How does a small helical protein grip a surface that is part grease and part charge? At this site on the antitermination protein NusB, from an unclassified Chloroflexota bacterium, short strands display hydrophobic side chains and exposed backbone, while the neighbouring helices carry both acids and bases. A binder has to negotiate all of them at once.

Our target, possibly one domain of the protein, is: MGKTLRNPGRVKFQATIIDAGSGGAYVEFPFNTEELFSTTGRVPVRVSFEGVPYRGSMVRMGSERHILIVLKEIRAKIQKTFGDEIEIVVELDEQPREIVLADDIQEELEKNAIAQAAFLKLAYSHQREYVLWIEAAKKDETRRRRIEKMITKLLNADT

Our starting binder, a minibinder of 64 residues, is: NEEELKERLRDRFLSLYDPAIYNDVSFEELRDVYEAIKKVFDKDDVAVFKKLFEFVKKEREKRQ

The two are predicted to dock like this:
């Protein structure tokens, strides 16, 4: 499910900015993503909010429509807020990015051929998840433990 | 670069988030990313991530 997304071209619509509570904002995507993109899951997208670009993902919040986050910085740039209707253009983001590994991550993967092969088989988004999680560590000890945990998870993928 | 870090954290959170094809091994990673988001993002923007994260927690509790 969702291995190959359909690209419906540019999808243009208007939506109202909704308060998520405590000042967070989102809009609802008003179309059926299974019909447009062949998925009910995450849709990676390039978005224009009244001309201001955003690169992100549409996801479901519950069982209903997909949502798009409208960051405070974006709301400031377009000078719109909760209750305002805004013009949105969405396009499927088909451009995968190559992962760049820090030397210590690369070295630990090279030491374990099974883990390295498992890592290379992961979709780009999952490879990026591991790398960013490891790189967010502030202490060297935490970073080393996260690398070790990644290796262990890769070795135990079927358990 | 703070703006690059925010984009990476948002992208990672949303890529882990998919409740339709959720990977149980990824929940600990989602929680860790959410905690990083709370430290980096504007308080207002955190509210959307909180709402999404709480939805995932509720769905996991239903399956246990």
């Amino acid at each position: 499910m969702g291995k190959t997304l359909r690209n419906p071209g540019r999808v243009k619509f208007q939506a109202t900015i909704i308060d998520a509570g405590s000042g967070g904002a989102y809009v609802e995507f008003p179309f059926n993503t299974e019909e447009l993109f062949s998925t009910t899951g995450r849709v990676p997208v390039r978005v224009s909010f009244e001309g201001v670009p955003y690169r992100g993902s549409m996801v479901r919040m519950g069982s209903e429509r997909h949502i798009l986050i409208v960051l405070k910085e974006i709301r400031a740039k377009i000078q719109k807020t909760f209750g305002d209707e805004i013009e949105i253009v969405v396009e499927l983001d088909e451009q995968p990015r190559e992962i760049v590994l820090a030397d210590d991550i690369q070295e630990e993967l090279e030491k374990n051929a099974i883990a390295q092969a498992a890592f290379l088989k992961l979709a780009y988004s999952h490879q990026r998840e591991y790398v960013l999680w490891i790189e967010a560590a502030k202490k060297d000890e935490t970073r080393r433990r996260r690398i070790e945990k990644m290796i262990t998870k890769l070795l135990n993928a079927d358990t | 670069n703070e703006e690059e870090l925010k984009e990476r954290l948002r992208d990672r959170f949303l890529s882990l988030y998919d409740p339709a094809i959720y990977n149980d091994v990824s929940f600990e990673e989602l929680r860790d990313v959410y905690e990083a988001i709370k430290k980096v993002f504007d308080k207002d923007d955190v509210a959307v991530f909180k709402k999404l994260f709480e939805f995932v927690k509720k769905e996991r509790e239903k399956r246990q």

Every structure and binding outcome here comes from prediction, and nothing has been measured in an assay. Each design is built on the best so far, which we call the parent. Substitutions are always in the binder, and the residues they contact are the target's.

## Design 1: Arg12Val, Leu14Gln, Glu28Tyr

In helix 1, Arg12 rests against target Glu129, and Leu14 against Ser57 and Val59. Glu28, in helix 3, has no lasting partner. With Arg12Val, Leu14Gln and Glu28Tyr, the binder is predicted to bind far more loosely. No reliable pose emerges. A polar amide may suit Val59 poorly, but we cannot separate the three changes.

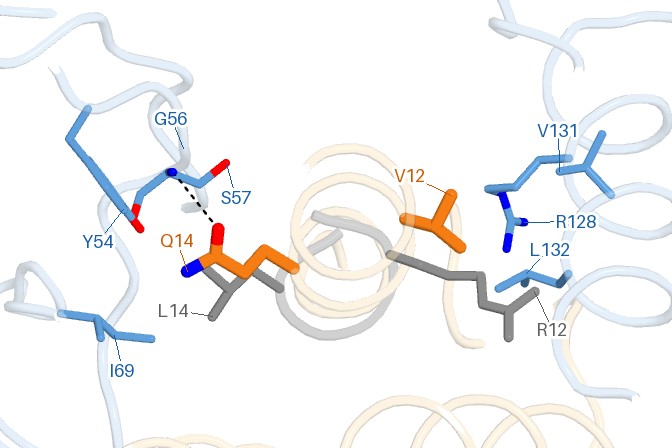
Leu14Gln and Arg12Val near target Ser57, Ile69 and Leu132, with old side chains gray, new ones orange and target residues blue. Only one of the repeated predictions is pictured each time, with dashes for its possible hydrogen bonds; the text follows the consensus of the predictions, so the two can differ.

## Design 2: Glu7Gln, Ser15Phe, Asp44Ala

In helix 1, Glu7 grazes target Arg55, and Ser15 grazes Arg42 and Ser125. Asp44, in helix 4, lies on Gly23, shares a backbone hydrogen bond with Gly24 and pairs with Lys72. Through Glu7Gln, Ser15Phe and Asp44Ala, predicted affinity rises.

Gln7 hydrogen-bonds to the Arg55 backbone, and Phe15 settles against Tyr124 and Arg128. Ala44 gives up the salt bridge but keeps both glycine contacts. Burying an aromatic ring plausibly helps, though the credit is shared. This becomes the parent.

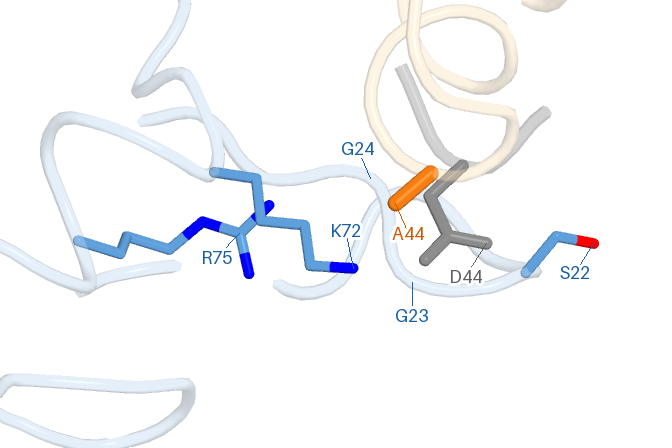
Asp44Ala beside target Gly23, Gly24 and Lys72.

## Design 3: Asp11Asn, Glu29Asp

Asp11, in helix 1, forms a salt bridge with target Arg97, while Glu29, in helix 3, sits near the like charge of Glu135. If we make Asp11Asn and Glu29Asp, binding is expected to be badly compromised. Asn11 only brushes Gly56, Asp29 has no stable partner, and binder Gln7 loses its hydrogen bond. These small losses hardly explain so large a drop.

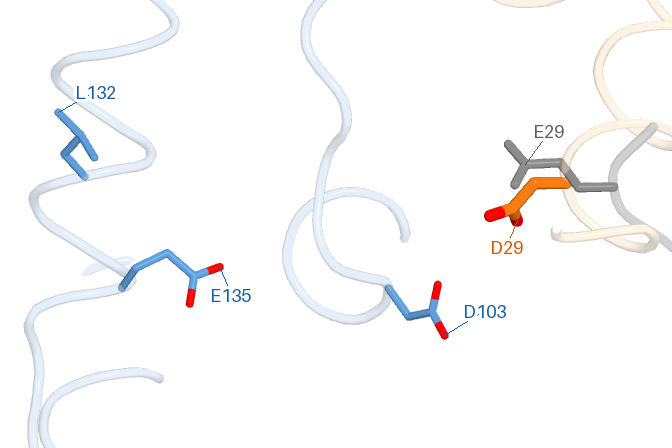
Glu29Asp near target Asp103, Leu132 and Glu135.

## Design 4: Arg10Ala, Arg12His, Leu52Val

Arg10, in helix 1, lies along target Tyr54 and hydrogen-bonds to it and to the Arg55 backbone. Arg12 now engages Val100 and pairs with Glu135. Leu52, in helix 4, covers Val59 and Met61. After Arg10Ala, Arg12His and Leu52Val, the binder shows a large computed loss in affinity.

The pose shifts. Ala10 loses its partners, His12 lies against Glu129 and Leu132, and Val52 keeps the leucine's contacts. That points toward the arginines, whose reach and hydrogen bonding neither replacement matches.

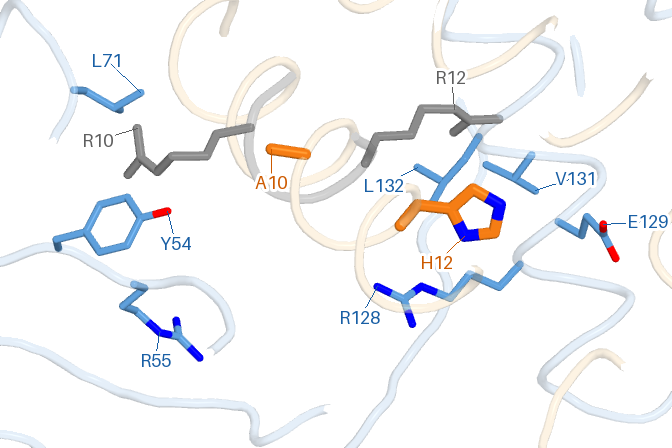
Arg12His and Arg10Ala with target Tyr54, Arg55, Glu129 and Leu132.

## Design 5: Gln7Lys, Tyr22Glu

Gln7 hydrogen-bonds to the backbone of target Arg55, and Tyr22, in helix 2, has no steady contact. With Gln7Lys and Tyr22Glu, the binder's modelled hold is essentially unchanged. Neither new side chain finds a partner, so the glutamine's hydrogen bond looks dispensable. We keep the parent.

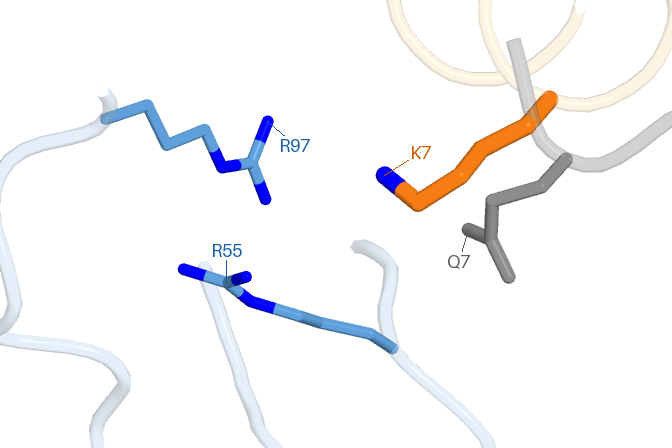
Gln7Lys near target Arg55 and Arg97.

## Design 6: Arg8Lys, Phe55Ile

Let's talk about Arg8Lys and Phe55Ile. Arg8, in helix 1, pairs with target Glu98, and Phe55, in helix 4, lies over Gly62. The substitutions hurt predicted binding. Lys8 keeps the charge but loses the salt bridge, and Ile55 touches Met61 instead. Glycine leaves its backbone exposed, and a flat ring may cover that better than a branched chain.

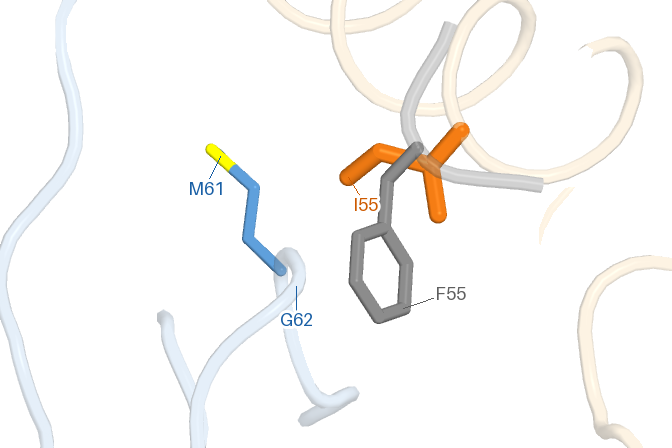
Phe55Ile beside target Met61 and Gly62.

## Design 7: Arg8Gln, Leu52Tyr

Next come Arg8Gln, at the salt bridge to target Glu98, and Leu52Tyr, at the contact with Val59 and Met61. This design is predicted to bind much more loosely, and its placement is uncertain. Glutamine cannot form an ion pair, and tyrosine may crowd a space that fits leucine. Either could contribute.

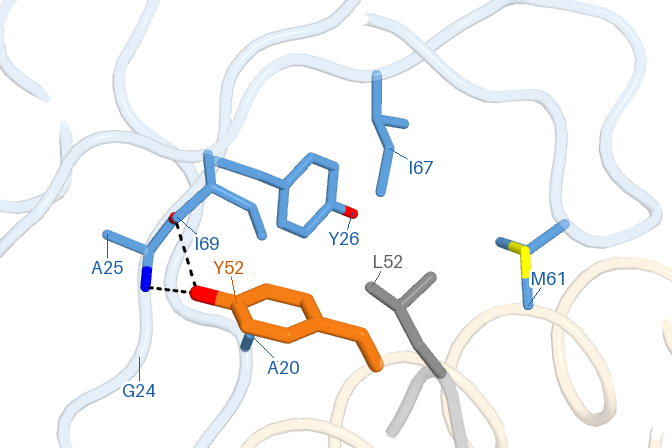
Leu52Tyr among target Ala25, Met61, Ile67 and Ile69.

## Design 8: Glu3Gln, Asp45Tyr, Leu52Met

Glu3, in helix 1, sits near the like charge of target Glu73. Asp45, in helix 4, touches Leu71, hydrogen-bonds to the Lys72 backbone and pairs with Arg75. Leu52 covers Val59 and Met61. With Glu3Gln, Asp45Tyr and Leu52Met, computed affinity falls steeply.

The model finds no convincing pose. Removing a repulsion should be harmless, so I suspect the bulky ring replacing a compact acid, although methionine may also matter.

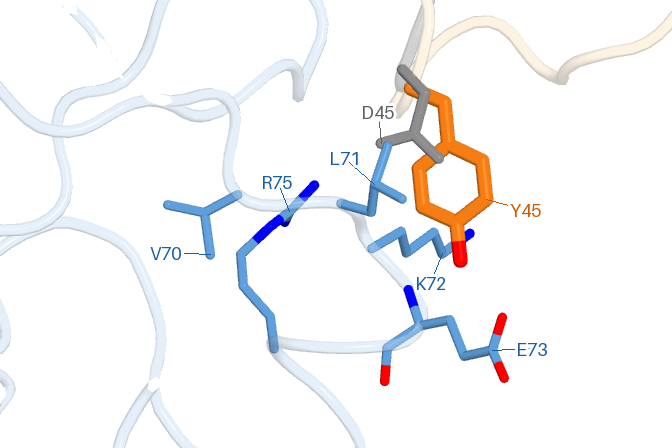
Asp45Tyr, laid onto the parent's pose, near target Leu71, Lys72 and Arg75.

## Design 9: Gln7Glu, Lys51Pro

Gln7 contacts the backbone of target Arg55, and Lys51, in helix 4, leans on Ala20 and Met61. If we make Gln7Glu and Lys51Pro, binding is predicted to suffer severely, with no dependable pose. The starting binder docked with Glu7, so proline is the likelier cause. Lacking a backbone amide hydrogen, it tends to break helices.

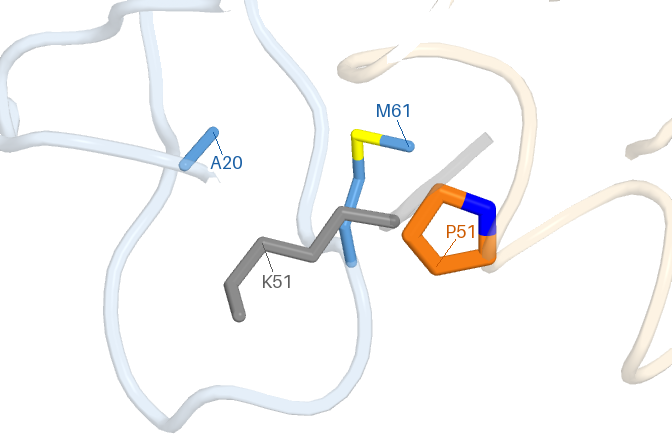
Lys51Pro beside target Ala20 and Met61.

## Design 10: Leu14His, Asp18Asn, Asp42Thr

Leu14 rests on target Ser57 and Val59. In the binder's loops, Asp18 hydrogen-bonds to the backbone of target Arg42, and Asp42 pairs with Lys72. After Leu14His, Asp18Asn and Asp42Thr, we see a large predicted loss in affinity. The complex has no trustworthy arrangement. Again a polar residue replaces Leu14, but two acids beside basic target residues disappear as well.

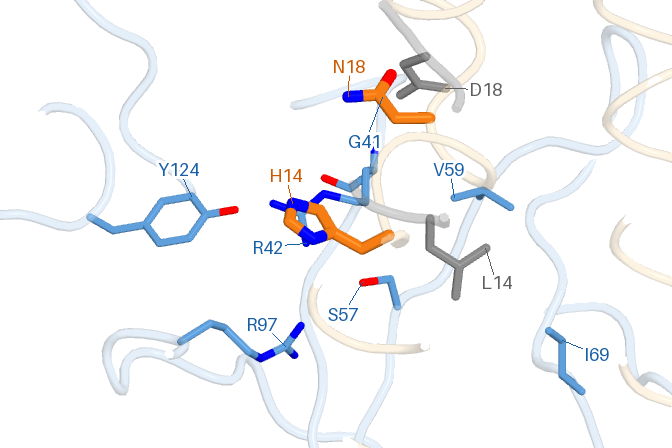
Leu14His and Asp18Asn, laid onto the parent's pose, near target Arg42, Ser57 and Val59.

## Design 11: Val48Thr, Leu52Phe

Val48 nestles against target Gly24, Ala25 and Ile69, one helical turn from where Leu52 meets Val59 and Met61. With Val48Thr and Leu52Phe, the predicted hold loosens drastically, and no clear pose remains. Threonine puts a hydroxyl into a greasy spot while phenylalanine adds bulk, and this patch may tolerate neither.

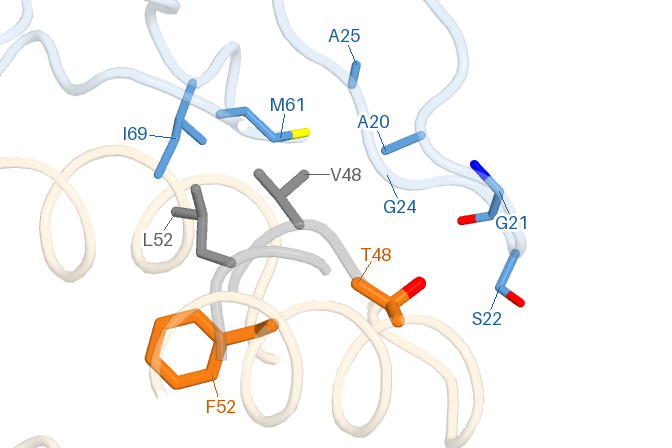
Val48Thr and Leu52Phe, laid onto the parent's pose, near target Gly24, Ala25, Met61 and Ile69.

## Design 12: Asp42Glu, Phe55Ser

Consider Asp42Glu and Phe55Ser. Asp42 both lies against target Lys72 and pairs with its charge, while Phe55 covers Gly62. The changes hurt modelled binding. Glu42 keeps the salt bridge without the close packing, and Ser55 scarcely reaches Gly62. As with isoleucine, losing the ring seems a reasonable explanation.

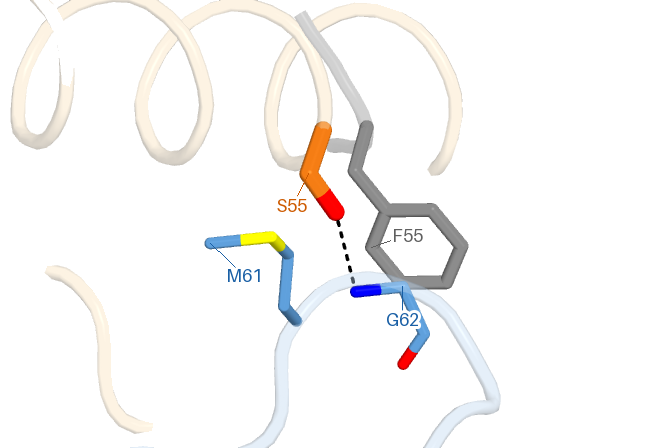
Phe55Ser beside target Met61 and Gly62.

## Design 13: Asp24Lys, Ala36Lys

Neither Asp24, in helix 2, nor Ala36, in helix 3, has a steady target contact. Carrying Asp24Lys and Ala36Lys, the binder is predicted to bind more tightly.

Lys36 forms a salt bridge with target Asp103, as does binder Arg8. The binder's Arg12 gains Ala102, its Phe15 trades Arg128 for Ile99, and its Asp11 releases Arg97. Lys24 sits near the like charge of Arg128, so the pairing at Asp103 is the more plausible benefit. Both lysines go forward in the new parent.

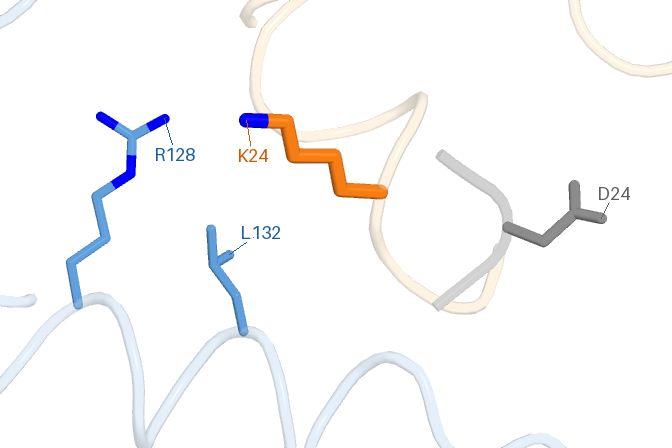
Asp24Lys near target Arg128 and Leu132, with the old binder laid onto the new pose.

## Design 14: Arg10Glu, Ser26Thr

Arg10 holds target Tyr54 and the Arg55 backbone, and Ser26, in a loop, makes a backbone hydrogen bond with Glu135. Through Arg10Glu and Ser26Thr, predicted affinity falls sharply. Both positions lose contact and the pose shifts. Since the design with Ala10 also shifted, the arginine probably helps anchor the binder.

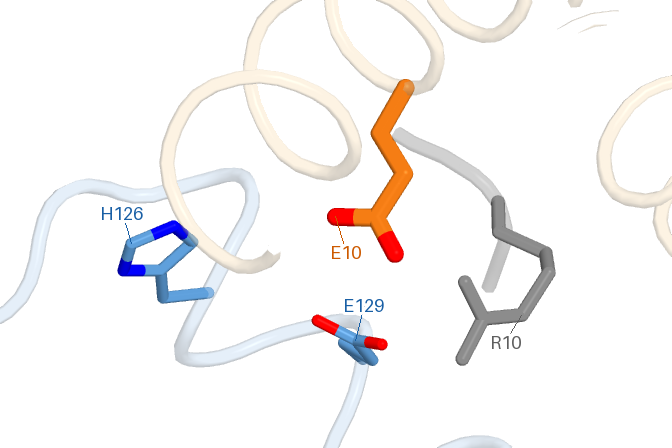
Arg10Glu near target His126 and Glu129, with the old binder laid onto the new pose.

## Design 15: Pro19Arg, Phe55Tyr

Pro19, in helix 2, has no regular partner, and Phe55 lies over target Gly62. If we make Pro19Arg and Phe55Tyr, predicted binding is largely untouched. Arg19 stays free, while Tyr55 covers Met61 and Gly62 and hydrogen-bonds to the glycine backbone. Losses elsewhere, including binder Arg8's salt bridge to Asp103, may offset that gain. The parent stays.

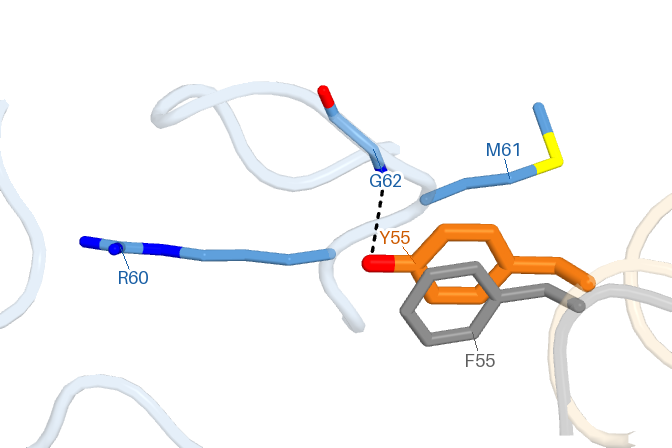
Phe55Tyr with target Arg60, Met61 and Gly62.

## Design 16: Glu29Asp, Asp45Glu

Glu29 now lies against target Glu135 and pairs with Arg143. Asp45 touches Leu71 and hydrogen-bonds to the Lys72 backbone. After Glu29Asp and Asp45Glu, the binder shows a large computed loss in affinity.

Asp29 keeps its partners, but Glu45 disengages, and binder Arg10 leaves Tyr54 and Arg55 for Leu71. Position 45 may need aspartate's short reach. Still, both designs with Asp29 fare badly, so we cannot clear it.

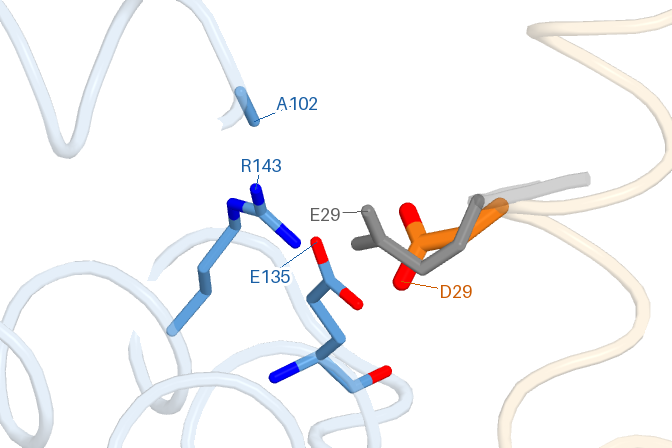
Glu29Asp with target Ala102, Glu135 and Arg143.

## Design 17: Asp11Phe, Tyr17Phe, Ile21Leu

Asp11 now just grazes target Gly56 and Val100. Tyr17, in helix 1, covers Val59 and Arg60 and hydrogen-bonds to the Arg60 backbone. Ile21, in helix 2, touches Leu132. With Asp11Phe, Tyr17Phe and Ile21Leu, the modelled hold loosens.

Phe11 reaches Arg55 and Arg97, Leu21 keeps Leu132, and Phe17 retains only Val59. The missing hydroxyl could contribute, but the binder's Gln7, Arg8 and Arg12 also lose contacts.

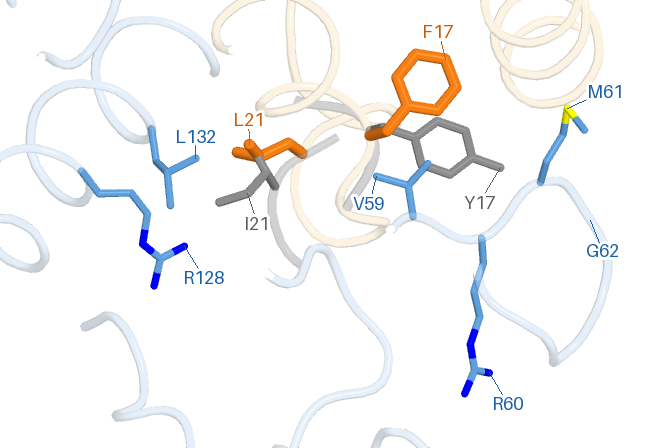
Tyr17Phe and Ile21Leu near target Val59, Arg60 and Leu132.

## Design 18: Lys6Gln, Phe55Tyr

Let's turn to Lys6Gln and Phe55Tyr. Lys6, in helix 1, has no lasting partner, and Phe55 sits on target Gly62. The pair makes no real difference to predicted binding. Gln6 remains free, and Tyr55 spreads over Arg60, Met61 and Gly62. Binder Tyr17 loses Val59 and its hydrogen bond to Arg60, so that bond appears replaceable. We keep the parent.

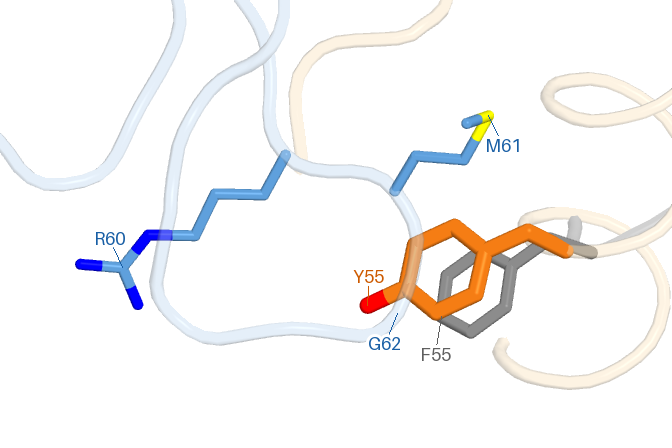
Phe55Tyr against target Arg60, Met61 and Gly62.

## What this target wants

The best binder is design 13, carrying Glu7Gln, Ser15Phe, Asp24Lys, Ala36Lys and Asp44Ala. It has a confident modelled interface and is predicted to bind far better than the start.

Its sequence is: NEEELKQRLRDRFLFLYDPAIYNKVSFEELRDVYEKIKKVFDKADVAVFKKLFEFVKKEREKRQ

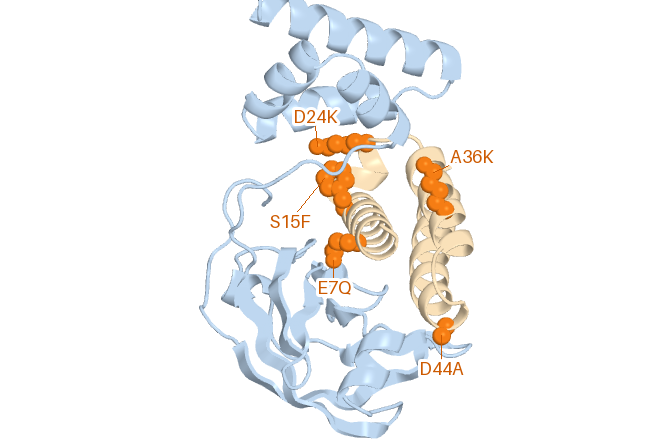
The whole final complex, with the target pale blue, the binder pale orange and side chains that differ from the start as orange spheres.

Because substitutions always arrive together, each preference is an inference. On the target's strands, the predictions favor snug aliphatic side chains: binder Leu14 on Val59, Val48 on Ala25 and Ile69, and Leu52 on Met61. They favor an aromatic ring at binder position 55, either phenylalanine or tyrosine, over target Gly62. Phe15, against target Ile99, is also worth keeping.

Around that core, they favor binder Arg10 on Tyr54 and the Arg55 backbone, Arg12 toward Val100 and Glu135, and the positive charges of Arg8 and Lys36 toward Asp103. Among the binder's acids, they favor Asp42 and Asp45 beside target Lys72, and Glu29 near Arg143.

Binder positions 6, 19 and 22 look forgiving, and position 7 accepts lysine. The predictions argue against polar residues at binder positions 14 and 48, replacing Leu52, removing Arg10, enlarging Asp45, and putting proline in the middle of helix 4.